User: The target is the phage gp6-like head-tail connector protein: MLTLEQAREALRLDNTDNDDIITGLLAAIPDYIELCTGIPAEAQKTEPLADTAGKFILTLWYHAERVDADKIQRTIDSLLKTLQLKAERG

The starting binder is: MSAAERLRGEVRLLRYLARFMRNMAEGARRRLERLRRAGRGSSPEAERLRRRVELSERLAERFENFAERQERKAEAEERRERRRRRRRGQ

Folding the sequences together gives this model.
């Protein structure tokens, strides 16, 4: 689970001007991961891959027009597929 | 960049994300309808699609509500800027 400080770091921000939007995006990420993988929010809390996917999802959403969206999306897809497969074995 | 401009940027981003989620819900609804017509409305696949519609719609609503809140903040900030200009012009 990402903290606000970790989220700022991932987005390369050094101030708090964007904390409101970041907090709102962070709050949405568990539902999006469940949408993609079927894994409910509680099961995500103990999964490091969910935190890593969350960082990339946050980056894609926050910087939608300014990042290499195709590369970021491919990374997200790979992480979510791995997470889904891991959850199916457990 | 002014606070009002930043907030307007946030509104555009959140509305884009809301549309993205609405499109996912629509796609999932169309797939669900196809399964129902094929007599597979009670299958595990249909259940996953219903959950996907639910989560997509919840995310869309979350982003829409957030966009409205940020728009009200942008409007308030724009009013403060107009009042400042009027006082300086007098």
């Amino acid at each position: 689970m990402l903290t606000l400080e970790q989220a700022r770091e991932a987005l390369r921000l050094d101030n708090t001007d964007n904390d409101d939007i970041i907090t709102g995006l962070l709050a949405a990420i568990p539902d999006y991961i469940e949408l993609c993988t079927g894994i409910p929010a509680e099961a995500q809390k103990t999964e490091p891959l969910a935190d890593t996917a969350g960082k990339f999802i946050l980056t894609l959403w926050y910087h939608a027009e300014r990042v290499d969206a195709d590369k970021i999306q491919r990374t997200i897809d790979s992480l979510l597929k791995t997470l889904q497969l891991k959850a199916e074995r457990g | 960049m002014s606070a009002a401009e930043r907030l307007r940027g946030e509104v555009r981003l959140l509305r884009y994300l809301a549309r993205f989620m609405r499109n996912m819900a629509e796609g999932a609804r169309r797939r669900l309808e196809r399964l129902r017509r094929a007599g597979r409305g009670s299958s595990p696949e249909a259940e996953r699609l219903r959950r996907r519609v639910e989560l997509s719609e919840r995310l869309a609503e979350r982003f829409e509500n957030f966009a409205e809140r940020q728009e009200r903040k942008a409007e308030a900030e724009e009013r403060r800027e107009r009042r400042r200009r009027r006082r300086r012009g007098q």

Reply: All structures and binding effects here are computed rather than measured, from a prediction model's assessment of the interface.

User: Can I order the binder with L to Y at position 13, F to L at 66 and Q to M at 70 without losing binding?

Reply: Yes, binding is predicted to improve, and this variant becomes the working design. Binder Y13 packs against target W61 and A64, which leucine only grazed. L66 adds target L25 to its contacts with I21 and G24, and M70 reaches I21. Better nonpolar coverage may explain the gain, though no mutation is isolated.

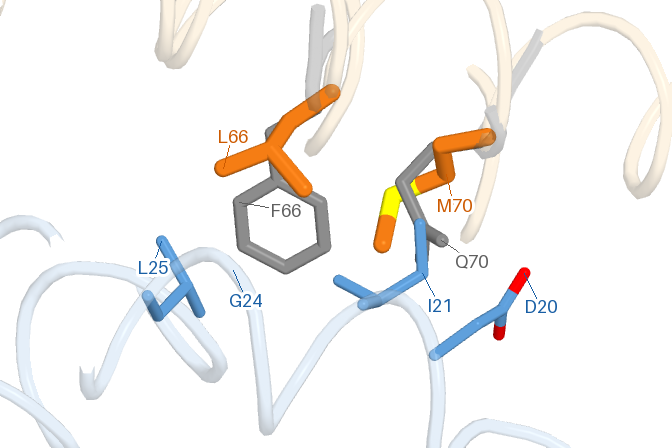
F to L at 66 and Q to M at 70 by target I21 and L25, with old side chains gray, new ones orange and target residues blue. Only one of the repeated predictions is pictured each time, with dashes for its possible hydrogen bonds; a bond that most other predictions lack is treated as absent in the text.

User: Assume E to R at 61, R to S at 62 and L to F at 66. Is binding predicted to drop?

Reply: Yes, it is. Binder R62 lay against target A27 and A28 and formed a salt bridge with D31; serine is too short to replace it, which may be the cost. F66 trades target I21 for A28, and position 61 makes no steady contact either way.

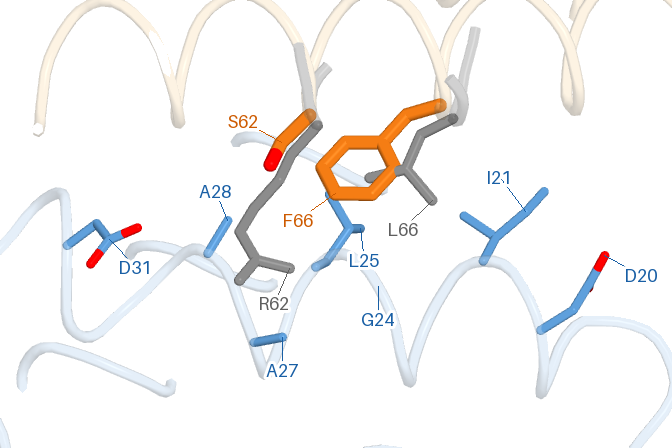
L to F at 66 and R to S at 62 by target I21, A28 and D31.

User: Do E to K at 10, R to K at 69 and R to P at 88 sacrifice binding strength?

Reply: No, predicted strength improves, and all three enter the working design. Binder E10 only rested against target Y62, whereas K10 also hydrogen-bonds to its backbone and pairs with target E65. A positive charge beside that acid is the likeliest benefit, since K69 gives up a salt bridge to target D20 and P88 makes no steady contact.

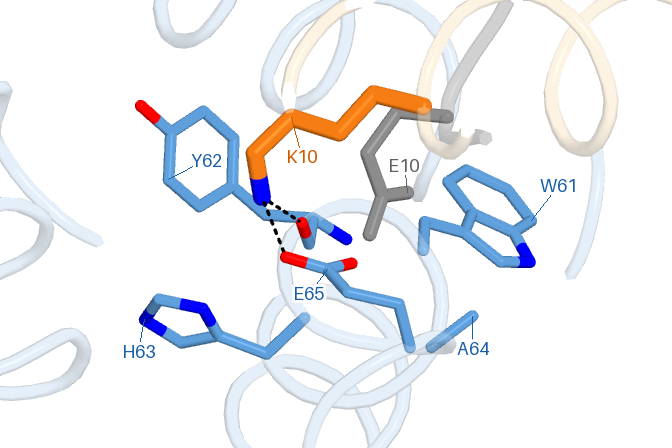
E to K at 10 by target Y62 and E65.

User: Can I order R to F at 8, L to F at 66 and K to L at 69 without losing binding?

Reply: Yes, predicted binding holds about steady, and the working design stays. Binder F66 loses target I21, while L69 settles against D20 and I21, possibly compensating. Position 8 remains off the interface.

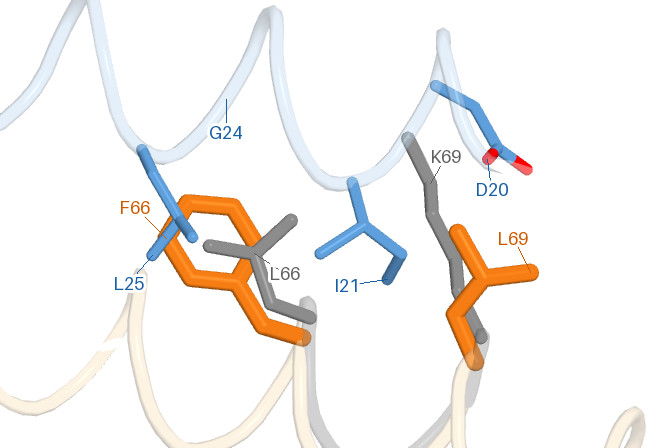
L to F at 66 and K to L at 69 by target D20, I21 and L25.

User: Suppose Y to F at 13, L to F at 66 and K to R at 73. Does predicted binding drop?

Reply: Yes, sharply. Binder K73 bonded to the backbone of target D17, packed against N18 and I21, and paired with D20. Arginine has the same charge but makes only a hydrogen bond to N18. That is the likeliest cause, as F13 keeps tyrosine's contacts and F66 was tolerated before.

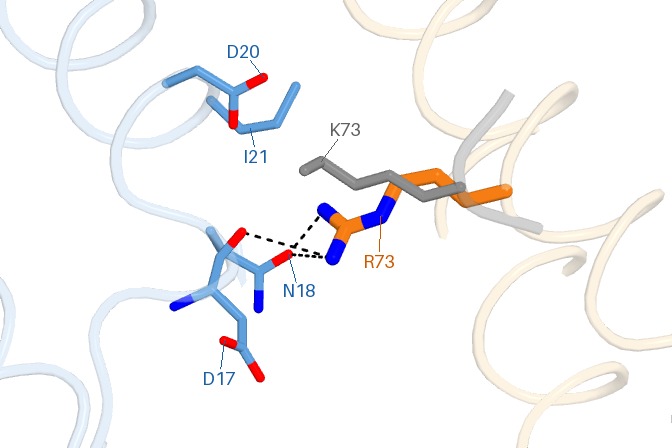
K to R at 73 by target D17, N18 and D20.

User: Do L to G at 17, R to K at 52 and L to E at 55 cost binding strength?

Reply: Yes, the predicted loss is large, and no reliable bound arrangement emerges. Glycine removes the binder side chain that met target W61. Binder L55 lay against target D31, E34 and L35, so glutamate there would probably be repelled by both acids. K52 keeps the charge of the arginine that touched L35.

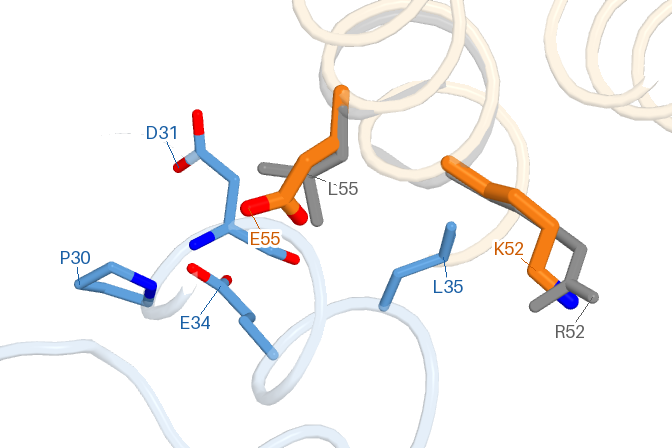
L to E at 55 and R to K at 52, overlaid on the earlier pose by target D31, E34 and L35.

User: Can I order R to Y at 6, R to I at 62 and F to R at 63 and keep binding?

Reply: No, predicted binding falls steeply and the binder sits differently. Binder F63 packed against target W61, but R63 only brushes G24. I62 meets W61 instead of A27 and A28, and Y6 grazes E34, away from target R66. Putting a charge in place of a nonpolar ring may drive the shift.

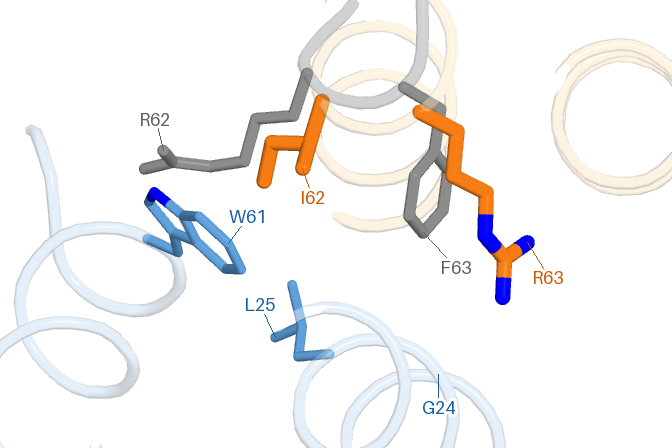
R to I at 62 and F to R at 63 by target G24 and W61, with the old binder overlaid on the new pose.

User: Assume K to R at 10, L to A at 17 and S to K at 56. Is binding expected to fall?

Reply: Yes, by a lot. Binder R10 keeps target Y62 but loses the E65 salt bridge, and A17 no longer reaches W61. K56 meets target L35 while binder M24 loses it. Either of the first two losses could matter.

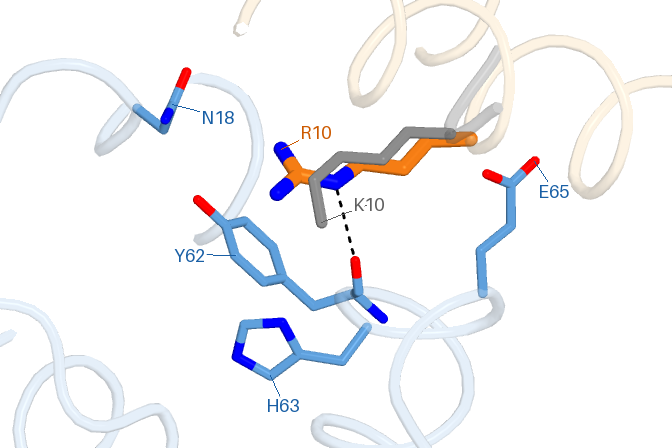
K to R at 10 by target Y62 and E65.

User: Do K to F at 10, L to F at 59 and K to N at 73 sacrifice strength?

Reply: Yes, heavily in the prediction, which finds no convincing pose. The binder loses the lysines that paired with target E65 and D20. A ring at 59 may also crowd the spot where leucine fitted against target A28, D31 and Y32.

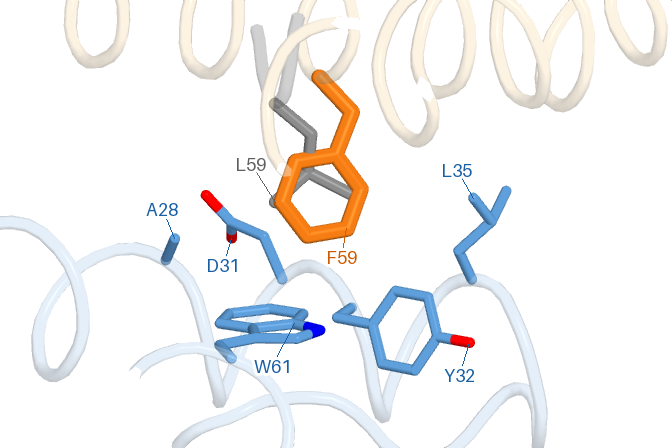
L to F at 59 by target A28, D31 and Y32.

User: Can I safely order Y to F at 13, V to I at 53 and G to P at 89?

Reply: Yes, binding is predicted to stay about level, so the working design is unchanged. Binder F13 loses target L60 but keeps W61 and A64, suggesting that the ring matters more than the hydroxyl. Positions 53 and 89 make no steady contact.

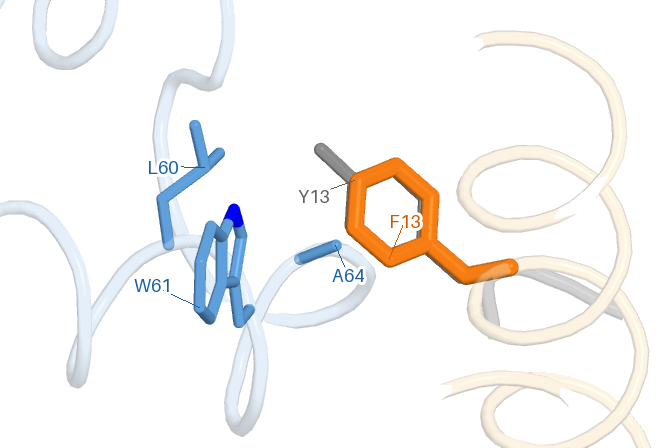
Y to F at 13 by target L60, W61 and A64.

User: With K to E at 10, R to E at 52 and M to R at 70, does predicted binding drop?

Reply: Yes, severely, with no dependable pose. Binder E10 would face target E65 with a like charge, but earlier designs bound in the model with that glutamate, so it is unlikely to be the whole cause. E52 adds an acid by target L35, near E34, and R70 puts a charge where methionine covered I21.

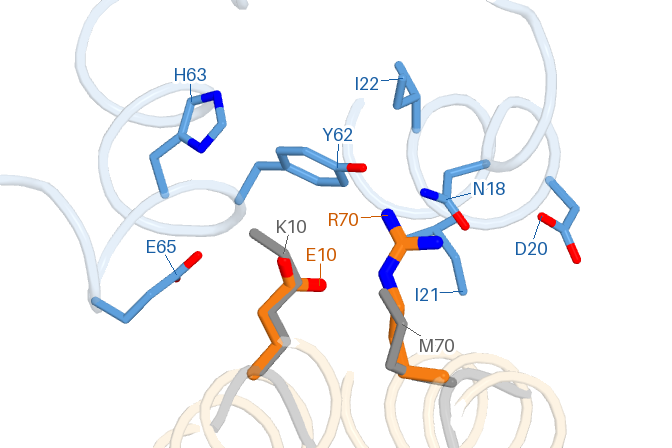
K to E at 10 and M to R at 70, overlaid on the earlier pose by target E65 and I21.

User: Do K to A at 10, L to M at 14 and M to E at 70 give up strength?

Reply: Yes, predicted strength declines. Binder A10 loses target Y62 and E65, although binder R12 picks up the E65 salt bridge. M14 packs against target L25 and W61, where leucine only skimmed L25. E70 still meets I21, but an acid probably suits it less than methionine.

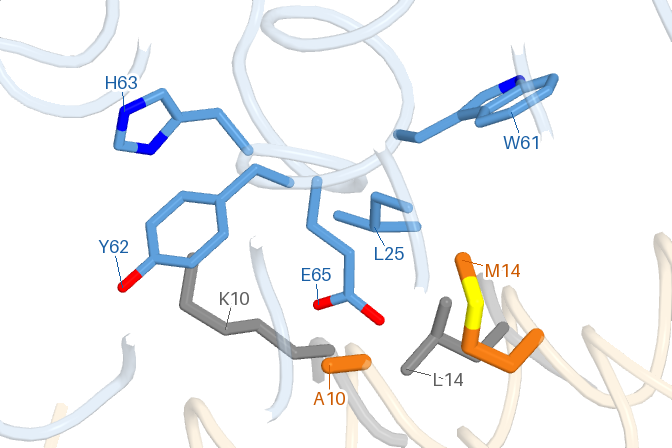
K to A at 10 and L to M at 14 by target L25, W61 and E65.

User: Can I order K to R at 10, M to F at 21 and R to Y at 58 without losing binding?

Reply: No, a large drop is predicted, and the pose is uncertain. Binder Y58 cannot replace arginine's salt bridge to target D31. Rigid F21 may fit target Y32 and L35 less well than flexible methionine, and R10 missed target E65 earlier.

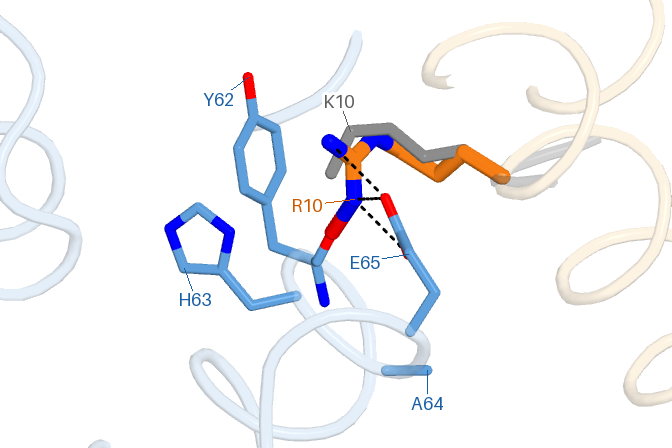
K to R at 10 by target Y62 and E65.

User: Assume R to K at 52, E to A at 64 and L to F at 66. Is binding predicted to drop?

Reply: No, it is predicted to stay about level, and the working design stands. Binder K52 keeps target L35, and position 64 is off the interface. F66 again loses target I21, which binder K69 now covers. This tolerance of K52 points to the mutations at 17 and 55 for that earlier loss.

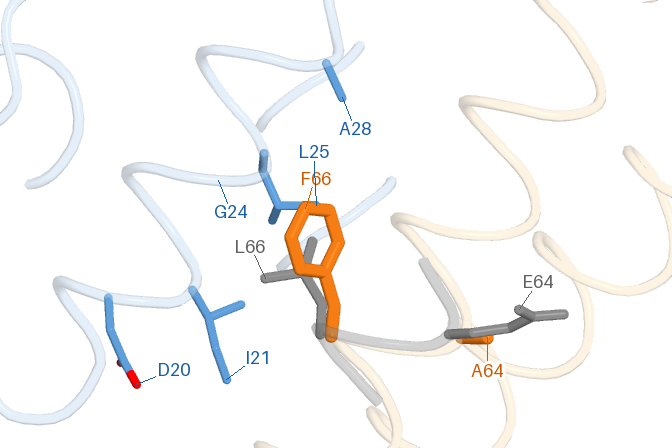
L to F at 66 and E to A at 64 by target I21, G24 and L25.

User: Do R to K at 6, L to Y at 14 and L to G at 66 sacrifice strength?

Reply: Yes, a great deal in the model, which cannot place the binder reliably. Glycine at binder 66 would uncover target I21, G24 and L25 and may loosen the binder's helix. Y14 adds bulk near target L25, while K6 keeps a positive charge where arginine neared target R66.

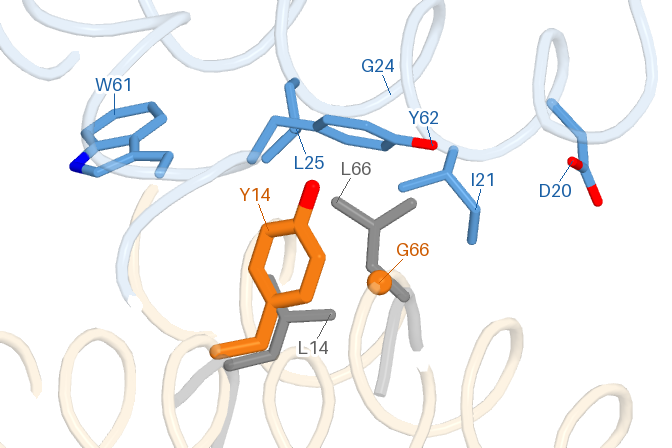
L to G at 66 and L to Y at 14, overlaid on the earlier pose by target I21 and L25.

User: Can I order L to K at 59, F to Y at 63 and K to E at 73 and keep binding?

Reply: No, binding is predicted to fall sharply, with no trustworthy pose. Binder K59 would bury a charge by target A28 and Y32, Y63 adds a hydroxyl near W61, and E73 would face D20 with a like charge. Their shares cannot be separated.

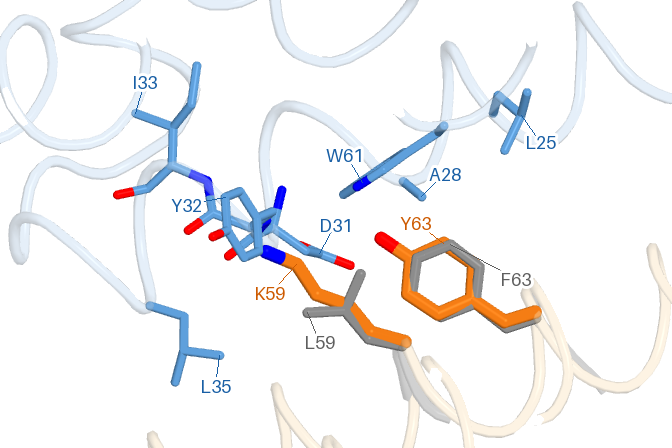
L to K at 59 and F to Y at 63, overlaid on the earlier pose by target Y32 and W61.

User: Suppose R to V at 52, L to W at 59 and R to L at 62. Does predicted binding fall?

Reply: Yes, steeply, and no clear pose remains. Tryptophan may be too large for binder L59's place against target A28, D31 and Y32. The binder also loses the arginines that lay against target L35, A27 and A28 on this acidic helix.

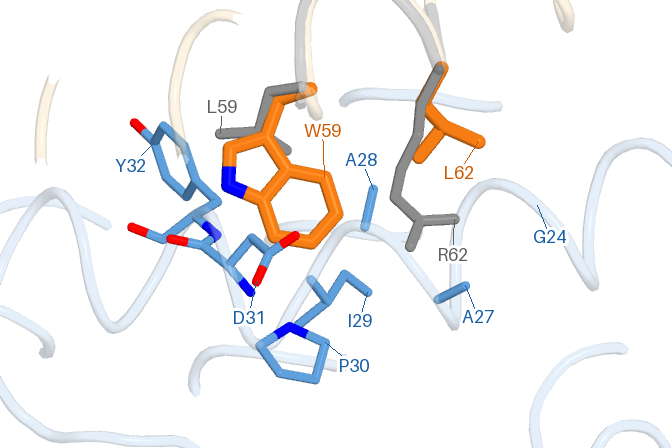
L to W at 59 and R to L at 62, overlaid on the earlier pose by target A28 and Y32.

User: Do L to Y at 17, R to W at 52 and K to V at 69 cost strength?

Reply: Yes, predicted strength drops greatly. Binder W52 spreads from target L35 to A28, D31, Y32 and W61, while Y17 leaves W61 for I21 and Y62, and V69 makes no steady contact. Binder Y13 and M21 lose target W61 and L35 respectively, so the new bulk seems to displace useful packing.

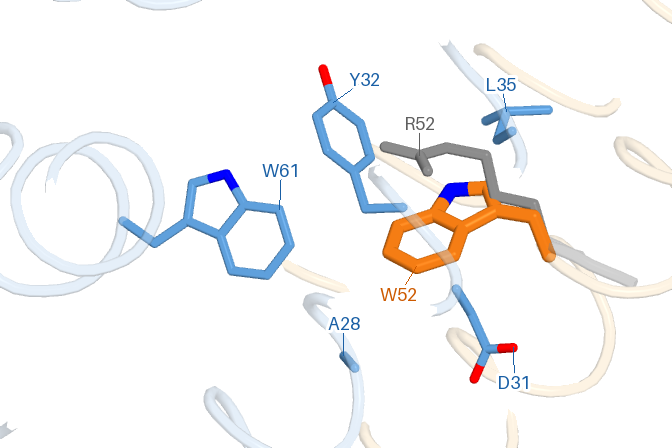
R to W at 52 by target Y32, L35 and W61, with the old binder overlaid on the new pose.

User: Can I order M to S at 1, S to A at 56 and R to K at 58 without losing binding?

Reply: Yes, predicted binding is about the same, so the working design stays. Binder K58 preserves the salt bridge to target D31, suggesting that either positive residue serves. A56 loses only a faint touch on target L35, and position 1 makes no steady contact.

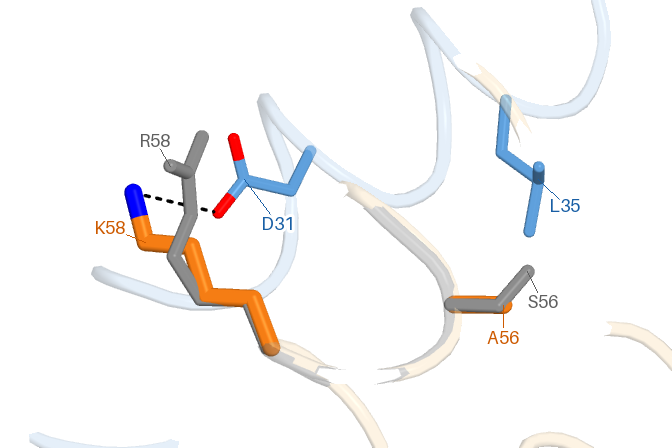
R to K at 58 and S to A at 56 by target D31 and L35.

User: Which design is best overall, and what does this target want?

Reply: The best predicted binder carries the mutations of the first and third variants: MSAAERLRGKVRYLRYLARFMRNMAEGARRRLERLRRAGRGSSPEAERLRRRVELSERLAERFENLAEKMERKAEAEERRERRRRRRPGQ

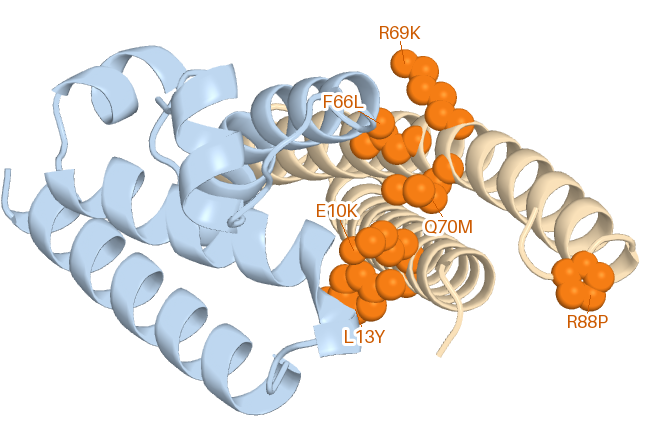
The final complex, with the target pale blue, the binder pale orange and changed side chains as orange spheres.

The predictions favor a closely fitted nonpolar center, though mutations came in groups and individual roles are inferred. Binder L17, F63 and an aromatic ring at 13 cover target W61. Binder M21, M24, L55 and L59 cover the patch around target Y32 and L35. Binder L66 and M70 cover target I21, with phenylalanine tolerated at 66.

Around that center, they favor positive side chains facing the target's acids: binder K10 at E65, K73 at D20, R51 at E34, and arginine or lysine at 58 by D31. Long positive residues also suit binder 52 and 62. Lysine appears preferable to arginine at 10 and 73.

The predictions argue against shrinking binder 17 or 66, adding large rings at 17, 21, 52 or 59, placing charges at 55, 59, 63 or 70, and turning the binder's acid-facing residues negative.